A nanobody against an archaeal HTH cro/C1-type domain-containing protein

The surface covered by this nanobody lay at the ends of two helices in its target, an archaeal HTH cro/C1-type domain-containing protein. One helix end offered a glutamate and a tyrosine, and the other a hydrophobic patch followed by two charged loop residues. All complexes described here were modeled, and all binding outcomes are predictions drawn from them, not measurements.

Target sequence: MISKKESYDYVAAKFIPIVRSKAAMVLFSEYGLTQQSISKMLGVSQAEVSKYLSGKGTKDEGIKISDRDIEAFAQSIVIKDEYNAQKIVCGICPKGASKSCHIMIK

Starting nanobody: QVQLVESGGGLVQAGGSLRLSCAASGSDLSSRIVGWYRQAPGKQRELVAAINPNDLTAYADSVKGRFTLSRDNAKNTVYLQMNSLKPEDTAVYYCNVLGLGKYWGQGTQVTVSS

In silico complex, binder last:
Amino acid sequence: MISKKESYDYVAAKFIPIVRSKAAMVLFSEYGLTQQSISKMLGVSQAEVSKYLSGKGTKDEGIKISDRDIEAFAQSIVIKDEYNAQKIVCGICPKGASKSCHIMIK
Amino acid sequence: QVQLVESGGGLVQAGGSLRLSCAASGSDLSSRIVGWYRQAPGKQRELVAAINPNDLTAYADSVKGRFTLSRDNAKNTVYLQMNSLKPEDTAVYYCNVLGLGKYWGQGTQVTVSS
């Protein structure tokens, strides 16, 4: 249903920001990390982290990501297990966009 | 209910070493990710090291190569070996299980004199 171009645009504009936003909340609220540390771990600016934590700039439209998967992703980020972090993202990626999700975790 | 007790802090000269302990009761640390944090006066608390159930470890850039995490599951204890200590390592050190919420113990003071 989704073209390859739409799949890349969707992953970059919608899916990955949602994953980052949910992970940032876990890292901040449950793991007690500073926004500066979260910025370094997720590879985004502190302004972007602040936006994630305020709830602005993301909408959870049509994708449900379990708390368990976000927790596992956040833990992989903390321990710097890049392979497992990528594996988790690929496993929760929408089927029509799966190839586009392989490139998104810094 | 989980209780974590930090110990092993003290005063040490720059270049010296200390070994911190995080002993747990009420939970089995072998299945948990344990993190060591530190907070210097006037600064935010930062994660300096973490270890997962498979003994995979990660370190903050500021301590990499000098600090080593290990786990003794028989004693339900996690250790932080701190070598080549610097004055900027001076802080209160806390351990915590990632995902246990906001519980923070009293910590253990590490003071590194120049």

Numbering is sequential along each chain, not an antibody scheme. At the start, binder I33 in CDR1 rested on target Q75, and L98 in CDR3 on target Y31 and V78. From CDR2, N52, L56 and A58 gathered around target I79, while Y59 made a backbone hydrogen bond to target K80. In the framework, Y37 hydrogen-bonded to the backbone of target Y31, and Q44 and L47 met target T34 and L33, respectively. Each trial made one change to the binder and was compared with the current lead, initially this design.

The first trial, L56R in CDR2, increased predicted affinity. Leucine had lain against target I79 and D81. Arginine kept both contacts and added hydrogen bonds to the backbone of target I79 and K80. Its long stem and positive tip probably suited a spot where a hydrophobic side chain adjoined exposed backbone and an acidic residue. This variant became the current lead.

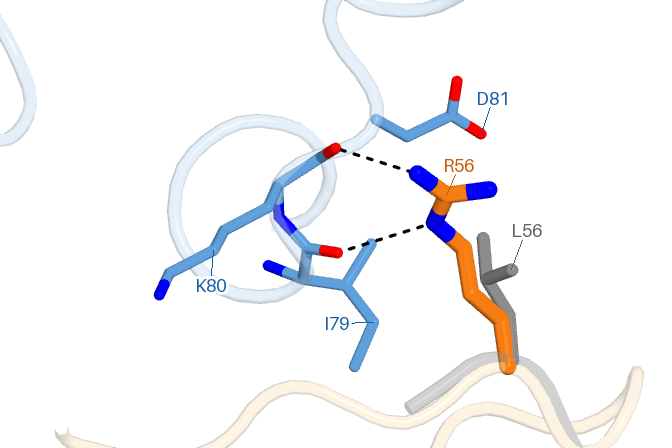
L56R beside target I79, K80 and D81, with the old side chain in gray, the new one in orange and target residues in blue. In every panel, a dashed line is a polar contact in that particular model; the text counts only contacts that most of the models share.

G101A, in CDR3, gave a better predicted binder. Glycine had only grazed target E30, whereas alanine formed a backbone-to-backbone hydrogen bond with it and leaned on target Y31. The added methyl group may have both supplied nonpolar contact and steadied the loop. The change was carried forward alongside R56.

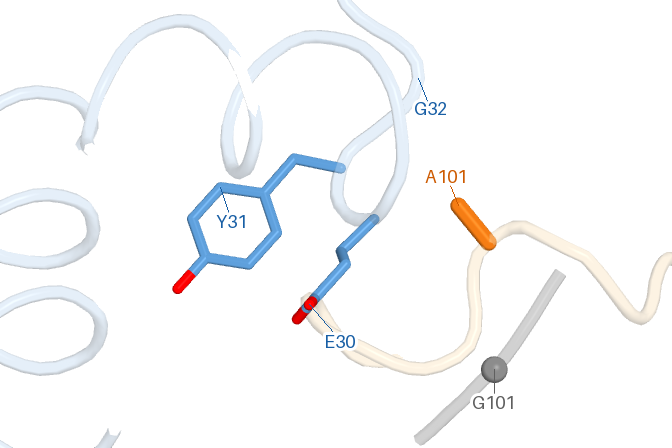
G101A near target E30, Y31 and G32, with the old binder laid onto the new pose.

With I33H in CDR1, predicted affinity was essentially unchanged. Histidine sat against target Q75 as isoleucine had, so its polar ring brought no evident new interaction. The current lead kept I33.

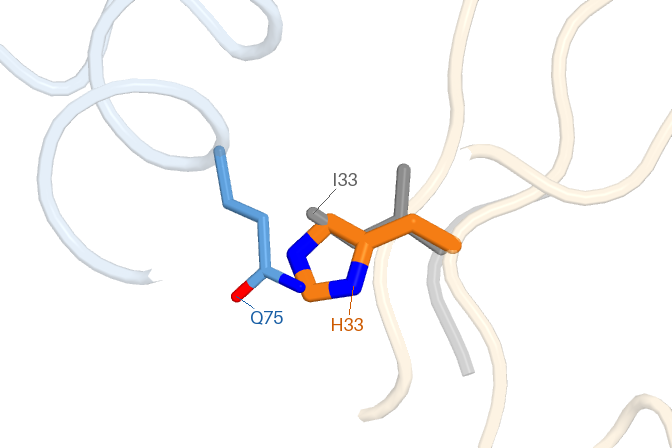
I33H beside target Q75.

G99W in CDR3 made the nanobody far less likely to bind, by the model. Glycine had shared a backbone hydrogen bond with target E30, but with tryptophan no reliable binding arrangement emerged. A loop lying this close to the target probably had no room for an indole ring, and G99 stayed.

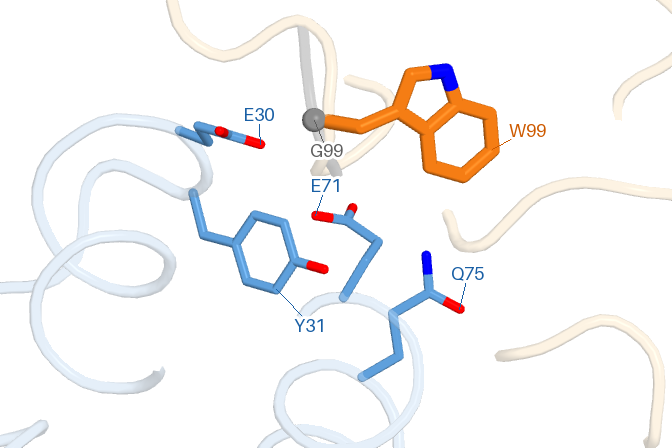
G99W near target E30, Y31, E71 and Q75, with the variant laid onto the earlier design's pose.

R56S caused a large decrease in predicted affinity. Arginine had touched target I79 and D81 and bonded to the nearby backbone, while the serine variant could not be placed on the target with confidence. Serine can form hydrogen bonds but was presumably too short to reach these partners. It was not adopted.

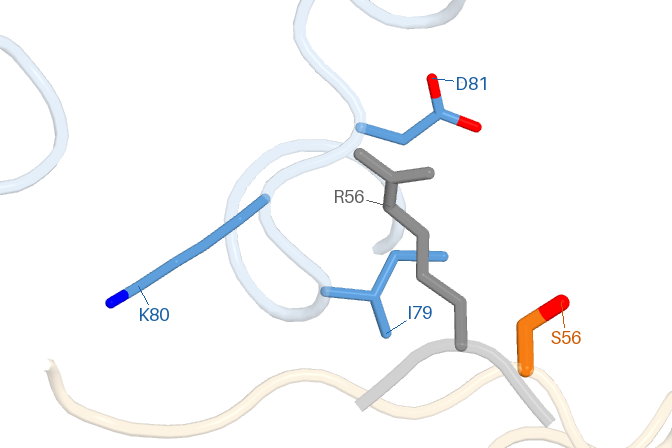
R56S beside target I79, K80 and D81.

R56A was expected to reduce affinity sharply. Alanine removed the charge and most of the side chain that had met target I79, K80 and D81, and the modeled complex was again uncertain. Together with serine, it suggested that this position needed length. Arginine remained.

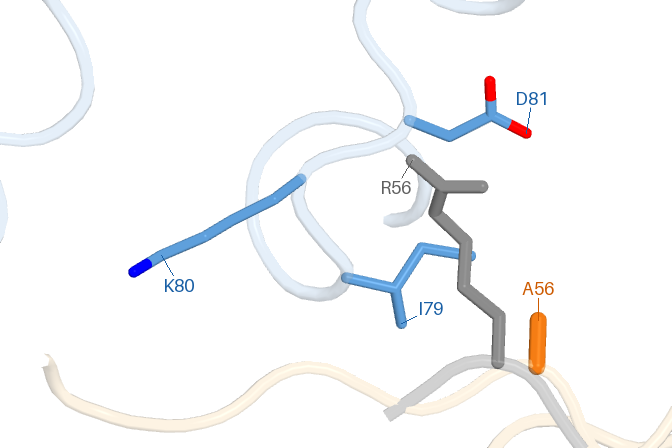
R56A beside target I79, K80 and D81.

L100Q in CDR3 made binding more likely, by the model. Leucine had scarcely met target E30, whereas glutamine formed a backbone-to-backbone hydrogen bond with it. Binder A101 also settled against E30, although binder Y37 lost its packing against target Y31. Because the new bond came from the main chain, glutamine may have acted indirectly, by favoring a loop shape that fitted the helix end. The current lead now carried R56, Q100 and A101.

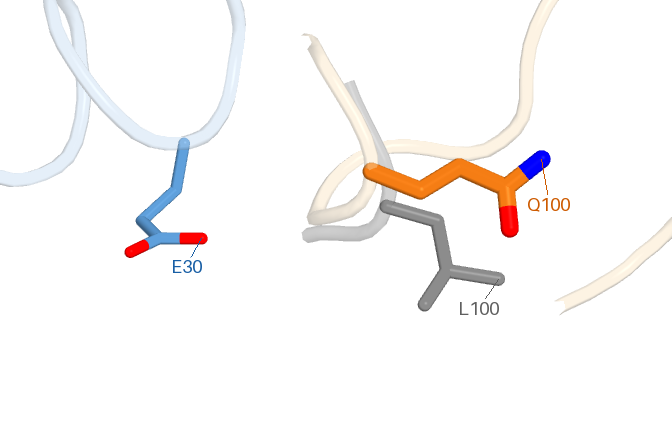
L100Q beside target E30.

Q100H produced a poorer predicted binder. The backbone bond to target E30 disappeared, leaving histidine with only a glancing contact, much like the earlier leucine. Polarity alone was apparently insufficient, though the contacts did not show why glutamine served the loop better. Q100 was retained.

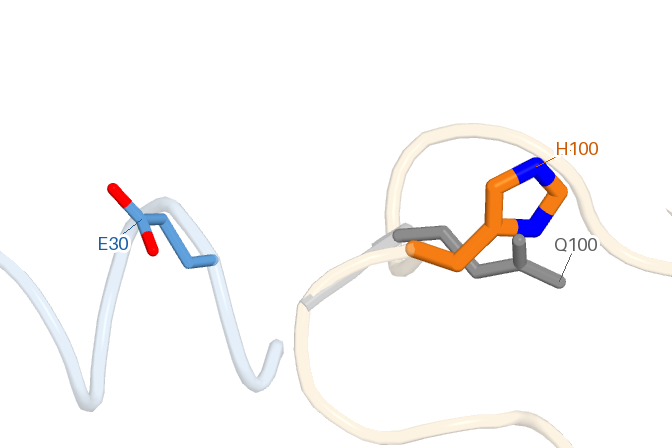
Q100H beside target E30.

Predicted affinity decreased with L98G in CDR3. Leucine had bridged target Y31 and V78, one from each helix, while glycine merely brushed E30 and Y31. Binder I33 gained contact with Y31, but binder Q100 lost its backbone bond to E30. The leucine, which was kept, probably both filled a hydrophobic space and braced the rest of the loop.

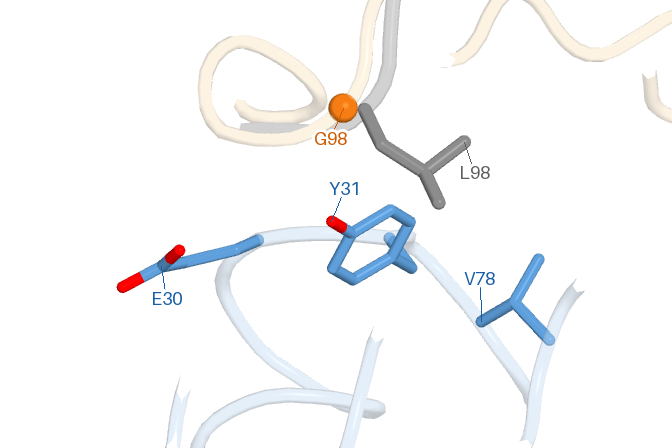
L98G near target E30, Y31 and V78.

R56S, now made in the lead containing Q100, gave a much poorer predicted binder. In this background arginine lay against target I79 and D81 without its earlier hydrogen bonds, and serine kept no consistent contact with the target. Arginine's contribution therefore seemed to extend beyond those bonds, and it stayed.

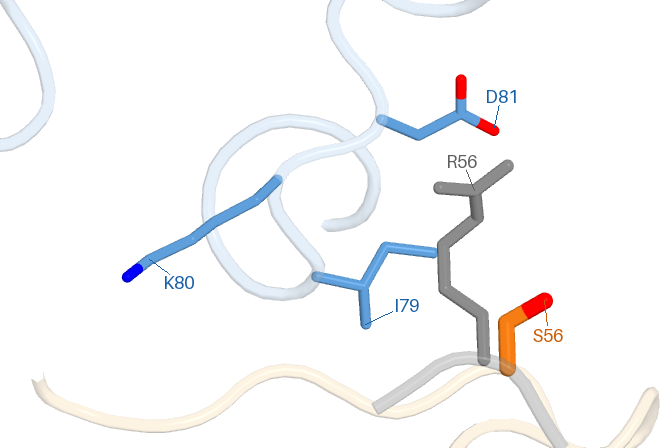
R56S near target I79, K80 and D81.

With R56Y, the nanobody was far less likely to bind, by the model. Tyrosine only skimmed target I79 and D81, where arginine had rested firmly. Size was evidently no substitute, perhaps because a rigid, uncharged ring could neither bend along I79 nor complement D81. The current lead was unchanged.

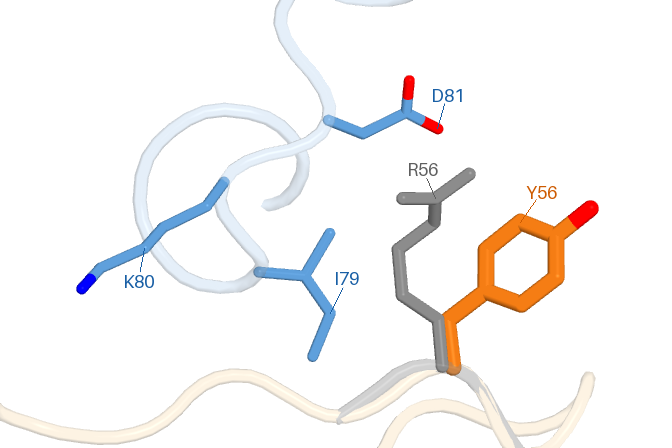
R56Y beside target I79, K80 and D81.

I33Q was expected to reduce affinity. Glutamine preserved the contact with target Q75 and added a hydrogen bond to its backbone. However, binder L98 came away from target V78, binder A101 lost its packing on target E30, and binder K64 approached the like-charged target K80. The new bond seemed to come at the cost of a poorer fit elsewhere, so I33 remained.

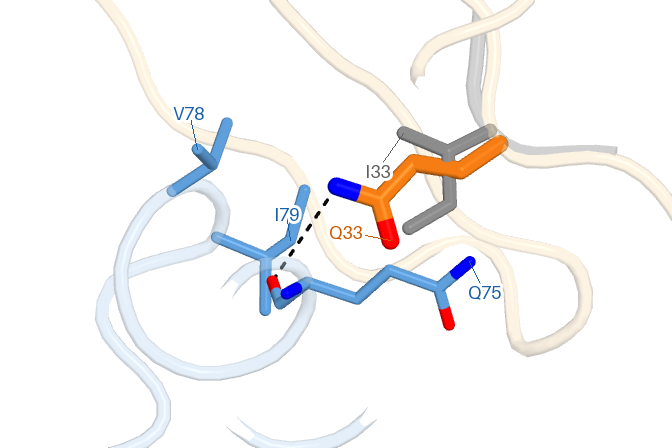
I33Q near target Q75, V78 and I79.

A101G, a return to the starting residue, lowered predicted affinity. Glycine kept the backbone bond to target E30 but gave up alanine's packing against E30 and Y31, and binder Q100 lost its own bond to E30. This supported the inference that the methyl group provided contact and helped to order the loop. A101 was kept.

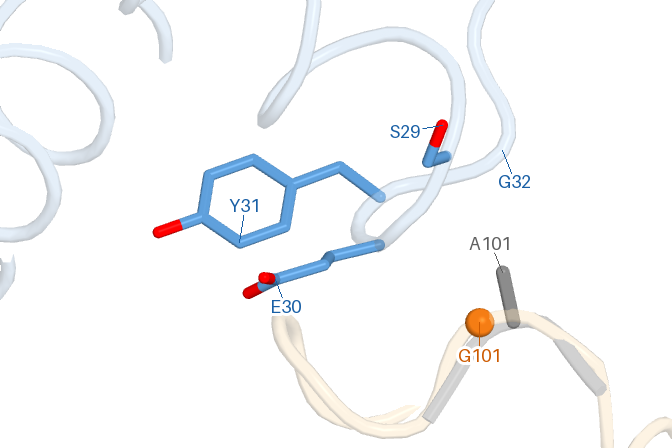
A101G near target S29, E30, Y31 and G32.

R56K was about as likely to bind as the current lead, by the model. Lysine lay against target I79 and D81 just as arginine did, suggesting that a long, flexible, positively charged side chain mattered more than the particular group at its tip. With no clear gain, arginine stayed.

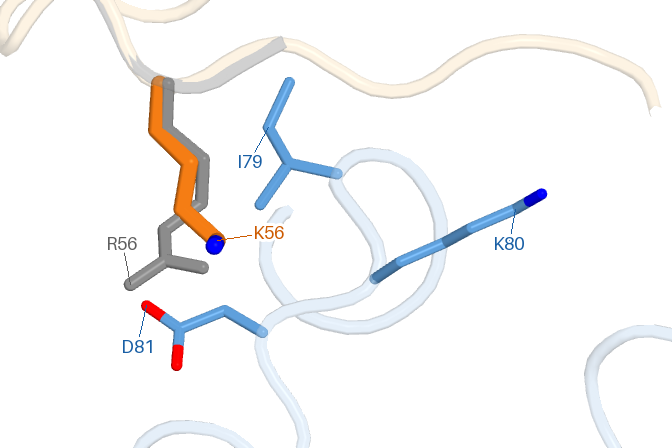
R56K beside target I79, K80 and D81.

Predicted affinity fell steeply with G99M. Methionine reached target Y31, E71 and Q75, and binder I33 picked up target I79. Yet the backbone bonds from binder positions 99, 100 and 101 to target E30 all vanished, as did the contact between A101 and Y31. As suspected for tryptophan, the added bulk probably displaced the loop, and the new contacts did not compensate. Glycine was retained.

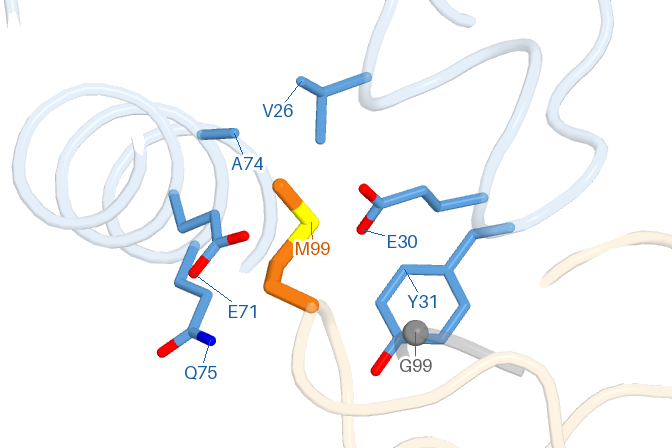
G99M near target V26, E30, Y31, E71, A74 and Q75.

N52Y in CDR2 was expected to reduce affinity greatly. Asparagine had fitted against target I79, whereas the tyrosine variant yielded no dependable complex. The ring may have been too large for the space, although no contacts were available to confirm this. N52 stayed.

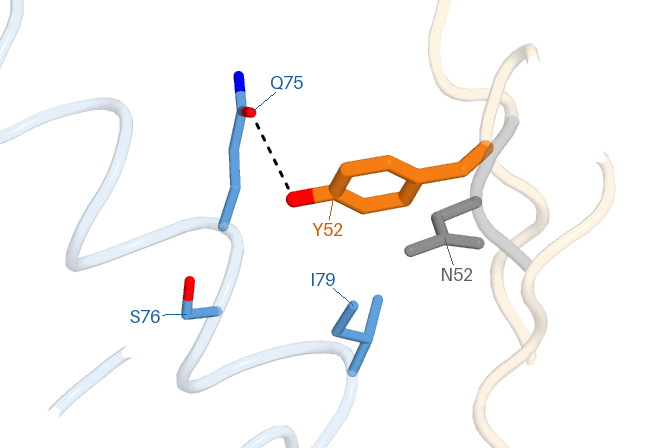
N52Y near target Q75, S76 and I79.

A50Y, also in CDR2, gave a far poorer predicted binder. Alanine had made only light contact with target V78 and I79, and with tyrosine the binder's placement became uncertain. That light contact apparently did not signal room for an aromatic ring, and the change was dropped.

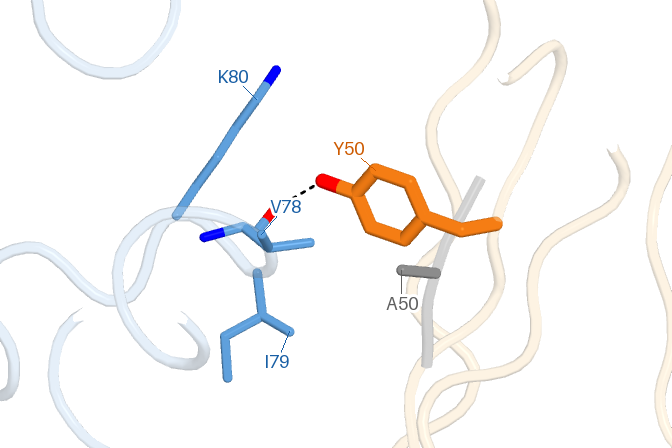
A50Y near target V78, I79 and K80.

The best design overall combined L56R, L100Q and G101A. It was a far better predicted binder than the starting nanobody, and its interface was modeled with confidence.

Final nanobody: QVQLVESGGGLVQAGGSLRLSCAASGSDLSSRIVGWYRQAPGKQRELVAAINPNDRTAYADSVKGRFTLSRDNAKNTVYLQMNSLKPEDTAVYYCNVLGQAKYWGQGTQVTVSS

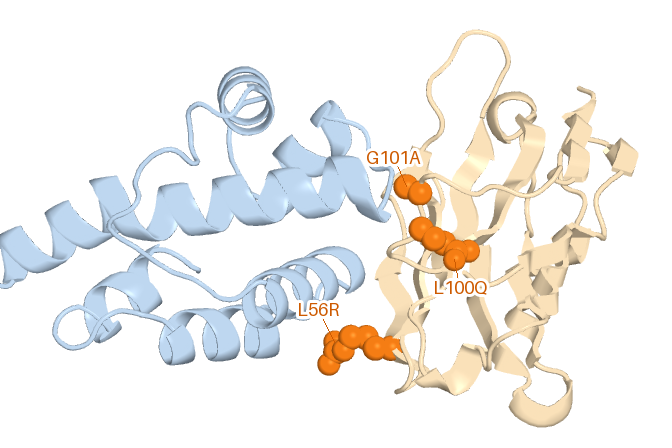
The whole final complex, with the target in pale blue, the binder in pale orange and the side chains that differ from the start as orange spheres.

On this target, the predictions favored a binder that held both helix ends. At target E30 and Y31, they favored close backbone hydrogen bonding from CDR3, with glycine at binder position 99, glutamine at 100 and alanine at 101. Beside these, the hydrophobic L98 linked target Y31 to V78. At target I79 and D81, they favored a long, flexible, positive side chain at binder position 56, either arginine or lysine. Isoleucine or histidine served at binder position 33 against target Q75. Binder Y37, Q44, L47, A58 and Y59 completed the interface but were never varied.

The predictions disfavored bulk at binder position 99, tyrosine in place of the small A50 or N52, short side chains or tyrosine at 56, glycine at 98 or 101, histidine at 100 and glutamine at 33. Added contacts did not raise predicted affinity when they came with a looser hold of CDR3 on target E30, Y31 and V78.